Side-chain edits to a nanobody directed at 6-carboxytetrahydropterin synthase

The site on 6-carboxytetrahydropterin synthase from Buchnera aphidicola posed a problem of mixed chemistry. Its strands and loops placed histidines, charged side chains and exposed backbone beside leucine and aromatic rings, so a binder had to cover nonpolar surface while accommodating polar groups. All structures and outcomes described here were computational predictions, and none was tested in the laboratory.

Target sequence: MSTTLFRNFRFEAAHKLPYVKKEHKCYFLHGHSFLVRIYVKGKINEETGMVIDYDEIDNAFKPIRLQLNHSYLNVIKGLENPTVEILSRWIWKKLKPRLNALYLVKINETFESGCIYKE

Starting nanobody, a VHH of 124 residues: EVQLVESGGGLVRAGGSLRLSCAASLRGFSFNSIIMGWFRQDPGKEREFVAAILWSVGVTSYPDSVKGRFTISKDNARNAVYLQMNNLKPEDTAVYYCAVLNMALSRHGEYQYWGQGTQVTVSS

Co-folded model of the target and the binder:
């Protein structure tokens, strides 16, 4: 039996999508407020009543958020083509070594749309 | 309240230069969340992207039609952006608009705030 916890984070970043048509609005510099939901999964510790302290999630994501927030994504190694799909995978790969219980990364680029990534 | 006031437009001969200014009053906004841009509109055509600058780190973007001739820059002390327009051509004739994209409020990457525009006319 396992339980899933989550924490929400937000960052703002500018980017360009260099492989869309030049007429596409995303070809040129633009930006978003991204909502990131980090899911962890595990068994409830019967002594504490917790799967994991949410501070562990916060501490693991903090350096990633600091790198992304108020940045131009395209200059970050691995984000040269920063679609929400590639960004979600990049966050997973950066976060997984810091957070072994990581289950799933969800990113909303807008309220209506986003990406769910897990390995 | 957001106010964007463009200035510096006018009449210039082909090959000449102009410098447009946009004074921004962005009360309540964090400039770290701001992209500022220039757009232009020919009579009878859709608005065309001309230049943008990410305020936080100074990264710029231009279409091929103006790259190498136009330069966007910012002045942190004056909360202003400029468009230096060199080697002007008759096809650069348009109304030029200053615009702001606040990334904290952006839903679809659209510029949310616009100035009234300044006319640039390039004669042969």
């Amino acid at each position: 039996m396992s339980t899933t916890l989550f924490r929400n984070f937000r960052f703002e970043a500018a980017h360009k999508l260099p492989y869309v048509k030049k007429e596409h609005k995303c070809y040129f510099l633009h930006g978003h407020s991204f909502l990131v939901r980090i899911y962890v999964k595990g068994k409830i510790n019967e002594e504490t009543g917790m799967v994991i302290d949410y501070d562990e999630i916060d501490n693991a994501f903090k350096p990633i958020r600091l790198q992304l927030n108020h940045s131009y994504l395209n200059v970050i190694k691995g984000l040269e083509n920063p679609t929400v799909e590639i960004l979600s995978r990049w966050i997973w790969k950066k976060l997984k070594p810091r957070l072994n219980a990581l289950y799933l990364v969800k990113i909303n680029e807008t309220f209506e749309s986003g990406c769910i990534y897990k390995e | 309240e957001v106010q964007l006031v463009e200035s510096g437009g006018g009449l210039v001969r082909a090959g000449g230069s102009l410098r447009l200014s946009c004074a921004a009053s962005l009360r309540g906004f964090s400039f770290n969340s701001i992209i500022m841009g220039w757009f232009r509109q020919d009579p009878g055509k859709e608005r065309e992207f001309v230049a943008a600058i990410l305020w936080s780190v100074g990264v710029t973007s231009y279409p091929d039609s103006v790259k190498g001739r136009f330069t966007i820059s910012k002045d942190n002390a004056r909360n202003a952006v400029y468009l230096q327009m060199n080697n002007l051509k008759p096809e650069d004739t348009a109304v030029y608009y200053c615009a702001v994209l606040n990334m904290a409020l952006s839903r679809h990457g659209e510029y949310q705030y616009w100035g009234q525009g300044t006319q640039v006319t390039v004669s042969s």

Residues were numbered sequentially along each chain, not by an antibody scheme. Each candidate was made from, and compared with, the working design, meaning the best one up to that point.

The first candidate, M103D in CDR3, was computed to be highly unfavorable. The binder's Met103 had lain against target Glu12, Ala13, Ala14 and Gly31, with its backbone hydrogen-bonded to that of target Ser33. With aspartate, no reliable binding pose emerged. A short carboxylate probably could not cover the same surface and would have placed negative charge near Glu12. Methionine was retained.

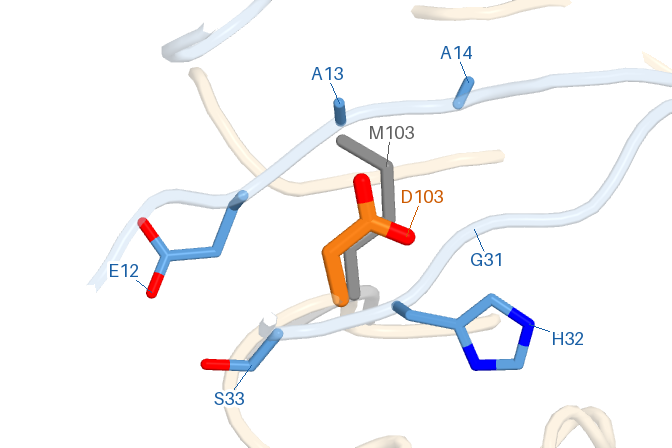
M103D beside target Glu12, Ala13, Ala14 and Gly31, with the old side chain in gray, the new one in orange and target residues in blue. Only one of the repeated predictions is pictured each time, with dashes for its possible hydrogen bonds; a bond that most other predictions lack is treated as absent in the text.

With H108G, also in CDR3, predicted affinity increased. His108 had made a backbone hydrogen bond to target Lys25 and rested on Thr110, whereas glycine only grazed Lys25, His32 and Thr110. These lighter contacts did not explain the gain, although removing the ring may have let the loop settle more easily. H108G entered the working design.

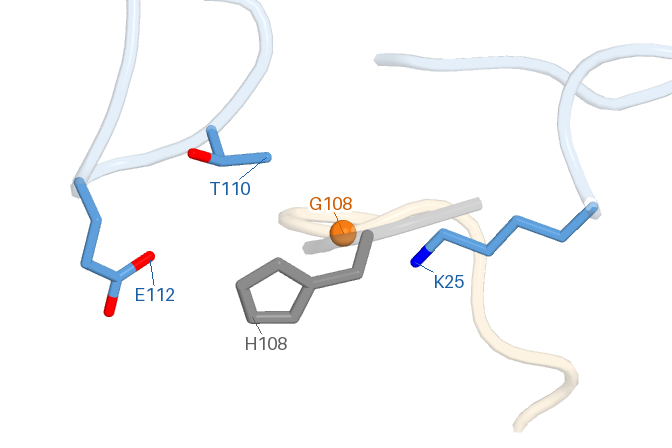
H108G with target Lys25, Thr110 and Glu112.

S106N weakened the modelled interaction and was dropped. The CDR3 serine had hydrogen-bonded to the backbone of target Gly31, while the larger asparagine leaned on Thr110 instead. Binder Ala52 and Leu101 gained contacts with target Leu29 and His30, but binder Thr60, Ser61 and Asp64 lost their polar links to target Lys16, Leu29 and Lys22. The small hydroxyl side chain apparently fitted this space better than an amide.

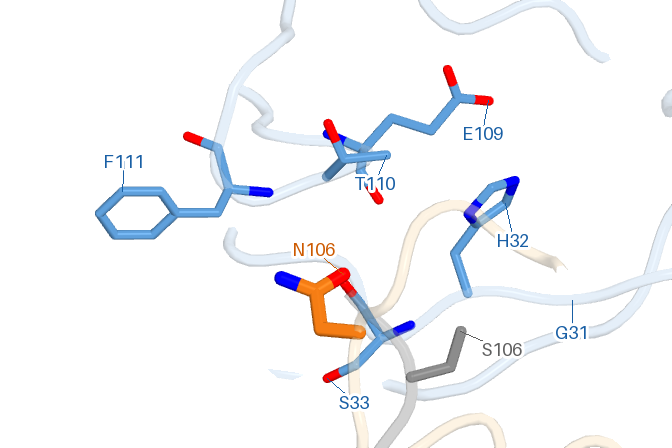
S106N near target Gly31, His32, Ser33 and Thr110.

The candidate carrying T60S in CDR2 came out behind in the prediction. Thr60 had formed a backbone hydrogen bond to target Lys16, and serine kept no lasting contact. Because the bond came from the main chain, the branched threonine may have served by holding that chain in position. It stayed in place.

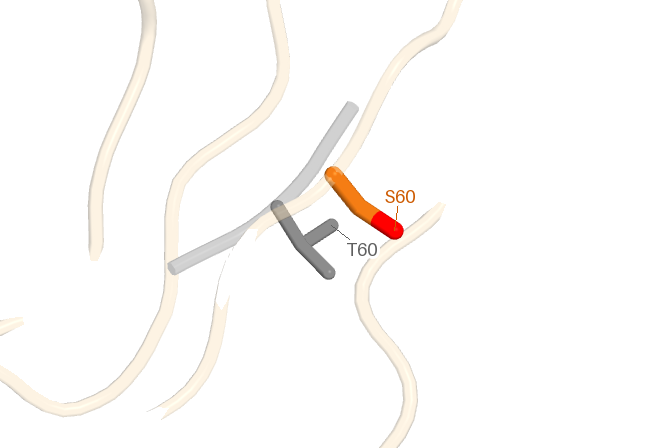
T60S, with no target residue close enough to be drawn.

Y111G, in CDR3, was inferior by the score and was not kept. Tyr111 had only brushed target Leu29, and glycine made no steady contact. Binder Ala52 gained contact with Leu29, but the hydrogen bonds from binder Ser33 to target Glu12 and from binder Thr60 to target Lys16 disappeared. The ring may therefore have supported the shape of the binder more than it engaged the target.

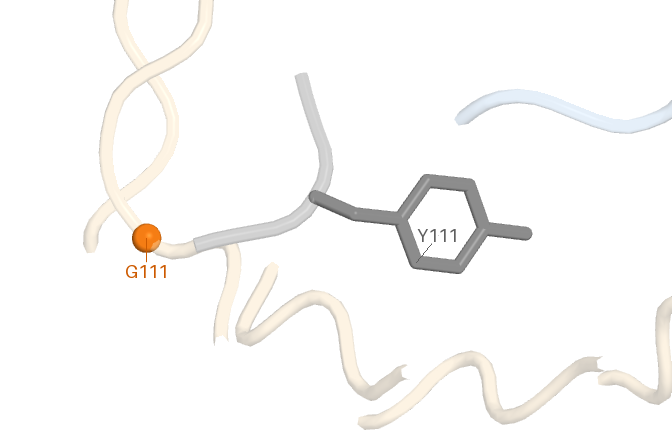
Y111G, with the old binder laid onto the new pose and no target residue close enough to be drawn.

Predicted affinity decreased with S61I in CDR2. Ser61 had both touched target Leu29 and hydrogen-bonded to its backbone. Isoleucine reached Lys16, Leu29 and Tyr72, and binder Ile35, Ala52 and Leu101 also gained packing. However, the serine's hydrogen bond was gone, along with the Thr60 bond to target Lys16 and the contact of framework Pro63 with target Phe28. Added nonpolar contact seemingly did not repay these losses, and serine was retained.

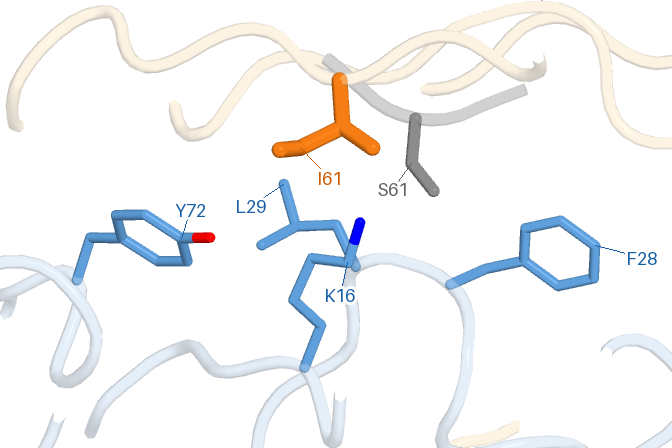
S61I among target Lys16, Phe28, Leu29 and Tyr72.

L101Y left the modelled interaction essentially unchanged. The CDR3 leucine had been at the fringe of target Gly31, whereas tyrosine lay against that residue and hydrogen-bonded to its backbone. Meanwhile binder Ser106 lost its own bond to Gly31, and binder Ser33 lost its bond to target Glu12. The gains and losses appeared to cancel, and the working design kept leucine.

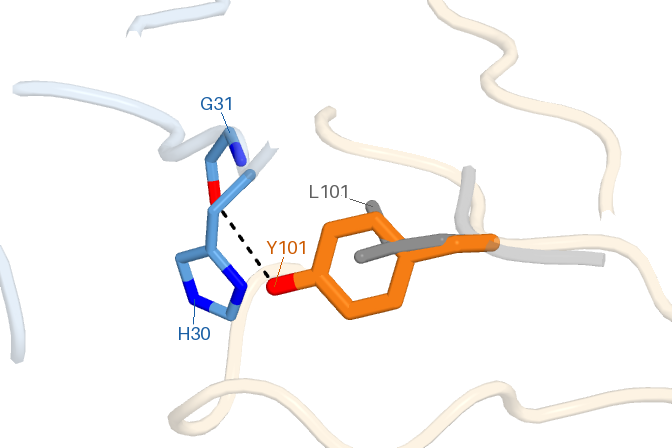
L101Y beside target His30 and Gly31.

The next candidate combined L54E in CDR2 with M103S in CDR3 and fell far behind in the prediction. Leu54 had covered target Ala14 and Tyr72, while Met103 had covered Ala13, Ala14 and Gly31 and paired its backbone with target Ser33. The variant could not be placed on the target with confidence. Both edits removed nonpolar side chains from around Ala14, a plausible cause, but their effects could not be separated. Neither was kept.

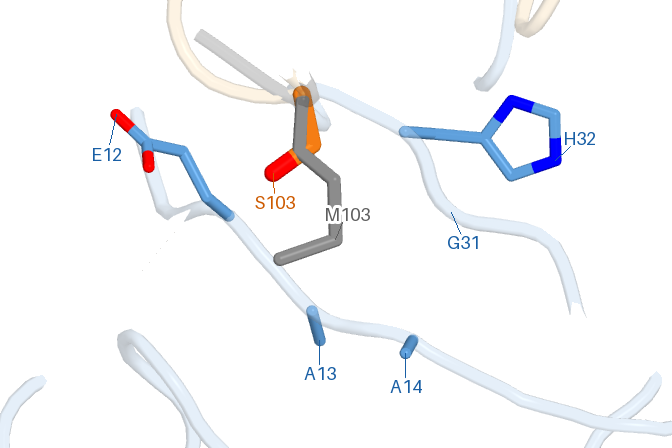
M103S near target Glu12, Ala13, Ala14 and Gly31, with the variant laid onto the earlier design's pose.

A104R in CDR3 was computed to be unfavorable. Alanine had made only glancing contact with target Glu12 and Ser33. Arginine lay along Glu12 and formed a salt bridge with it, but also approached the positive charge of target Arg10, and binder Thr60 lost its bond to target Lys16. These costs may have outweighed the new ion pair, so the working design was left as it stood.

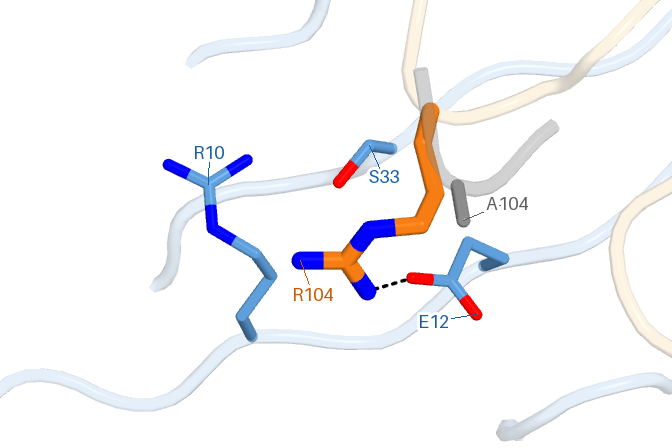
A104R with target Arg10, Glu12 and Ser33.

The modelled interaction grew stronger with V57L in CDR2. Valine had made no persistent contact, whereas leucine settled against target Ser71. Its extra carbon probably supplied the reach needed to meet this target loop. V57L was carried forward alongside H108G.

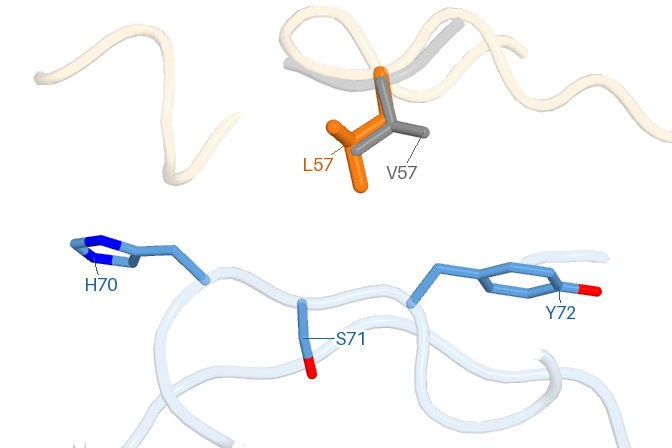
V57L next to target His70, Ser71 and Tyr72.

S33I in CDR1, together with A104R, was superior by the score. Binder Ser33 had hydrogen-bonded to target Glu12, and isoleucine packed against that residue instead. Arg104 replaced the faint contacts of alanine with a salt bridge to Glu12, again near target Arg10, while binder Met103 gained contact with target Glu12 and His32. Since A104R had been unfavorable alone, before V57L was present, its effect may have depended on its surroundings. Perhaps isoleucine left the carboxylate free for arginine, but S33I was never tried alone, so the credit belonged to the pair. Both edits joined the working design.

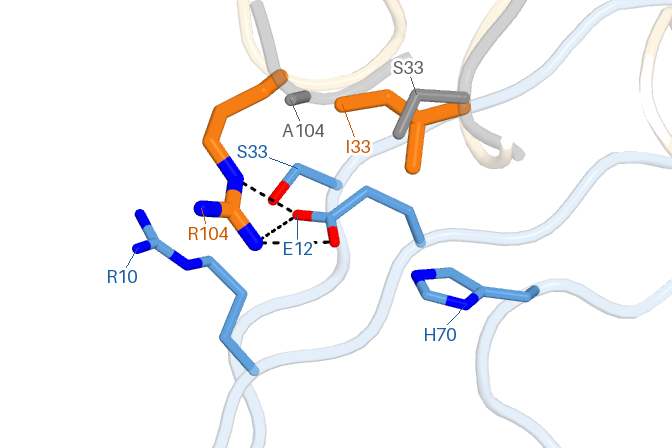
S33I and A104R with target Arg10, Glu12, Ser33 and His70.

L57P lowered predicted affinity. The contact between the binder's leucine and target Ser71 vanished, and proline formed no stable replacement. Its compact ring presumably lacked the reach and may also have constrained the CDR2 backbone. Leucine remained.

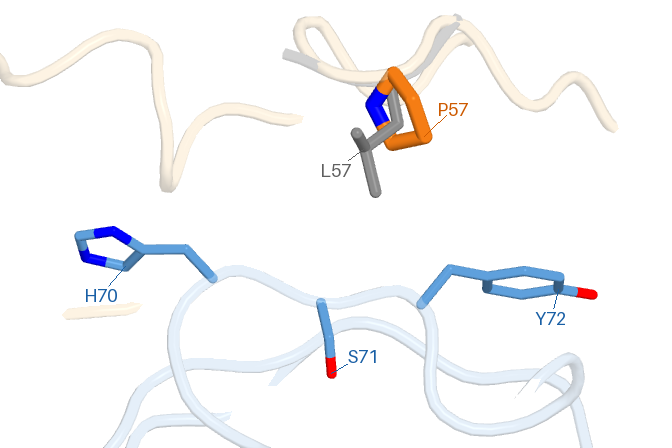
L57P next to target His70, Ser71 and Tyr72.

With L57T, the modelled interaction became much weaker. Threonine merely skimmed target His70, Ser71 and Tyr72, where leucine had rested on Ser71. Binder Leu54, Ser56 and Leu101 gained contacts with target Tyr72, His70 and His30, respectively, while the Thr60 bond to target Lys16 was lost. As with valine and proline, a shorter side chain seemed a poorer fit, though the contacts did not account for the size of the drop. The edit was discarded.

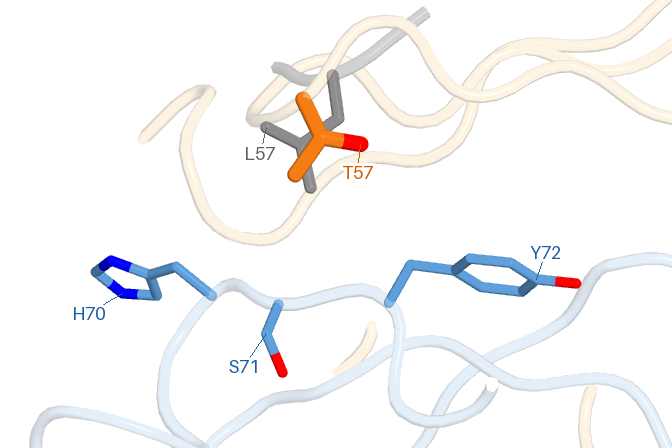
L57T next to target His70, Ser71 and Tyr72.

R107K in CDR3 came out about level in the prediction. Arginine and lysine each made only marginal contact with target Thr110, so exchanging one long, positive side chain for another apparently mattered little. The working design kept arginine.

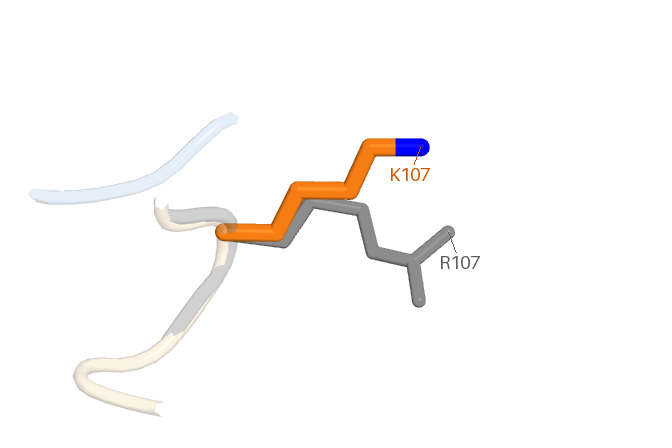
R107K, with no target residue close enough to be drawn.

For I35L in CDR1 combined with L54R in CDR2, predicted affinity decreased sharply. Leu35 touched target Leu29 and His30 as isoleucine had, but Arg54 gave up the leucine's contact with target Ala14 and hydrogen-bonded to the backbone of His70. Binder Leu57 and Leu101 gained contacts with target Tyr72 and His30, and Thr60 lost its bond to target Lys16. Uncovering Ala14 was a plausible cause, although altered branching at position 35 could also have contributed. Neither edit was adopted.

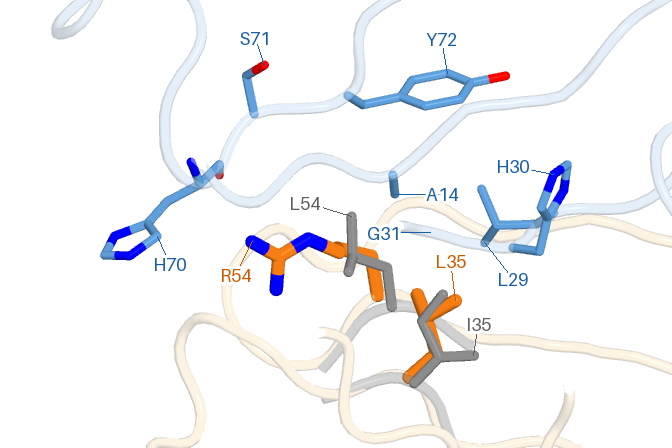
I35L and L54R with target Ala14, Leu29, His30, His70 and Tyr72.

I35N was far inferior by the score and was set aside. Isoleucine had spanned target Leu29 and His30, whereas asparagine touched only Leu29. Binder Leu101 picked up contact with His30, and the Thr60 bond to target Lys16 was again lost. A polar amide was probably ill suited to a position that relied on nonpolar packing.

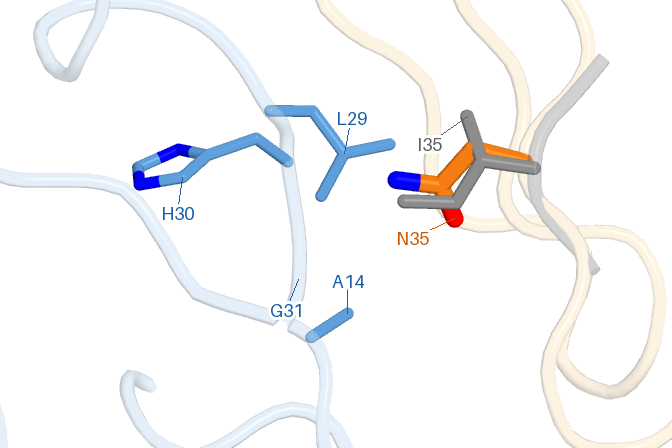
I35N near target Ala14, Leu29, His30 and Gly31.

The best design overall carried S33I, V57L, A104R and H108G. It came out far ahead of the starting nanobody in the prediction, and its interface was modelled with confidence.

Final sequence: EVQLVESGGGLVRAGGSLRLSCAASLRGFSFNIIIMGWFRQDPGKEREFVAAILWSLGVTSYPDSVKGRFTISKDNARNAVYLQMNNLKPEDTAVYYCAVLNMRLSRGGEYQYWGQGTQVTVSS

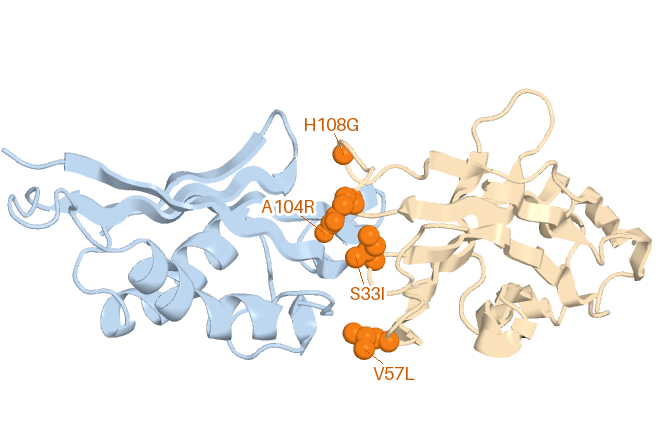
The whole final complex, with the target in pale blue, the binder in pale orange and the side chains that differ from the start as orange spheres.

Taken together, the predictions favored a nonpolar center on the binder: Met103 over target residues 12 to 14, Gly31 and His32, Ile35 against Leu29 and His30, and Leu57 reaching Ser71. Leu54 on target Ala14 probably belonged to this group, though it was changed only in paired edits. Binder Phe49 and Pro63 met target Phe28, and Val59 met Tyr72, but these positions were not varied.

Around that center, the predictions favored small hydroxyl side chains at binder positions 60, 61 and 106, glycine at 108, tyrosine over glycine at 111, and Ile33 paired with Arg104 at target Glu12. The final model held backbone hydrogen bonds from binder Thr60, Met103 and Gly108 to target Lys16, Ser33 and Lys25, plus a salt bridge from binder Asp64 to target Lys22. Positions 101 and 107 tolerated the one replacement tried at each. The predictions argued against polar or charged replacements in the center, shorter side chains at 57, and added bulk that gained packing at the expense of existing hydrogen bonds.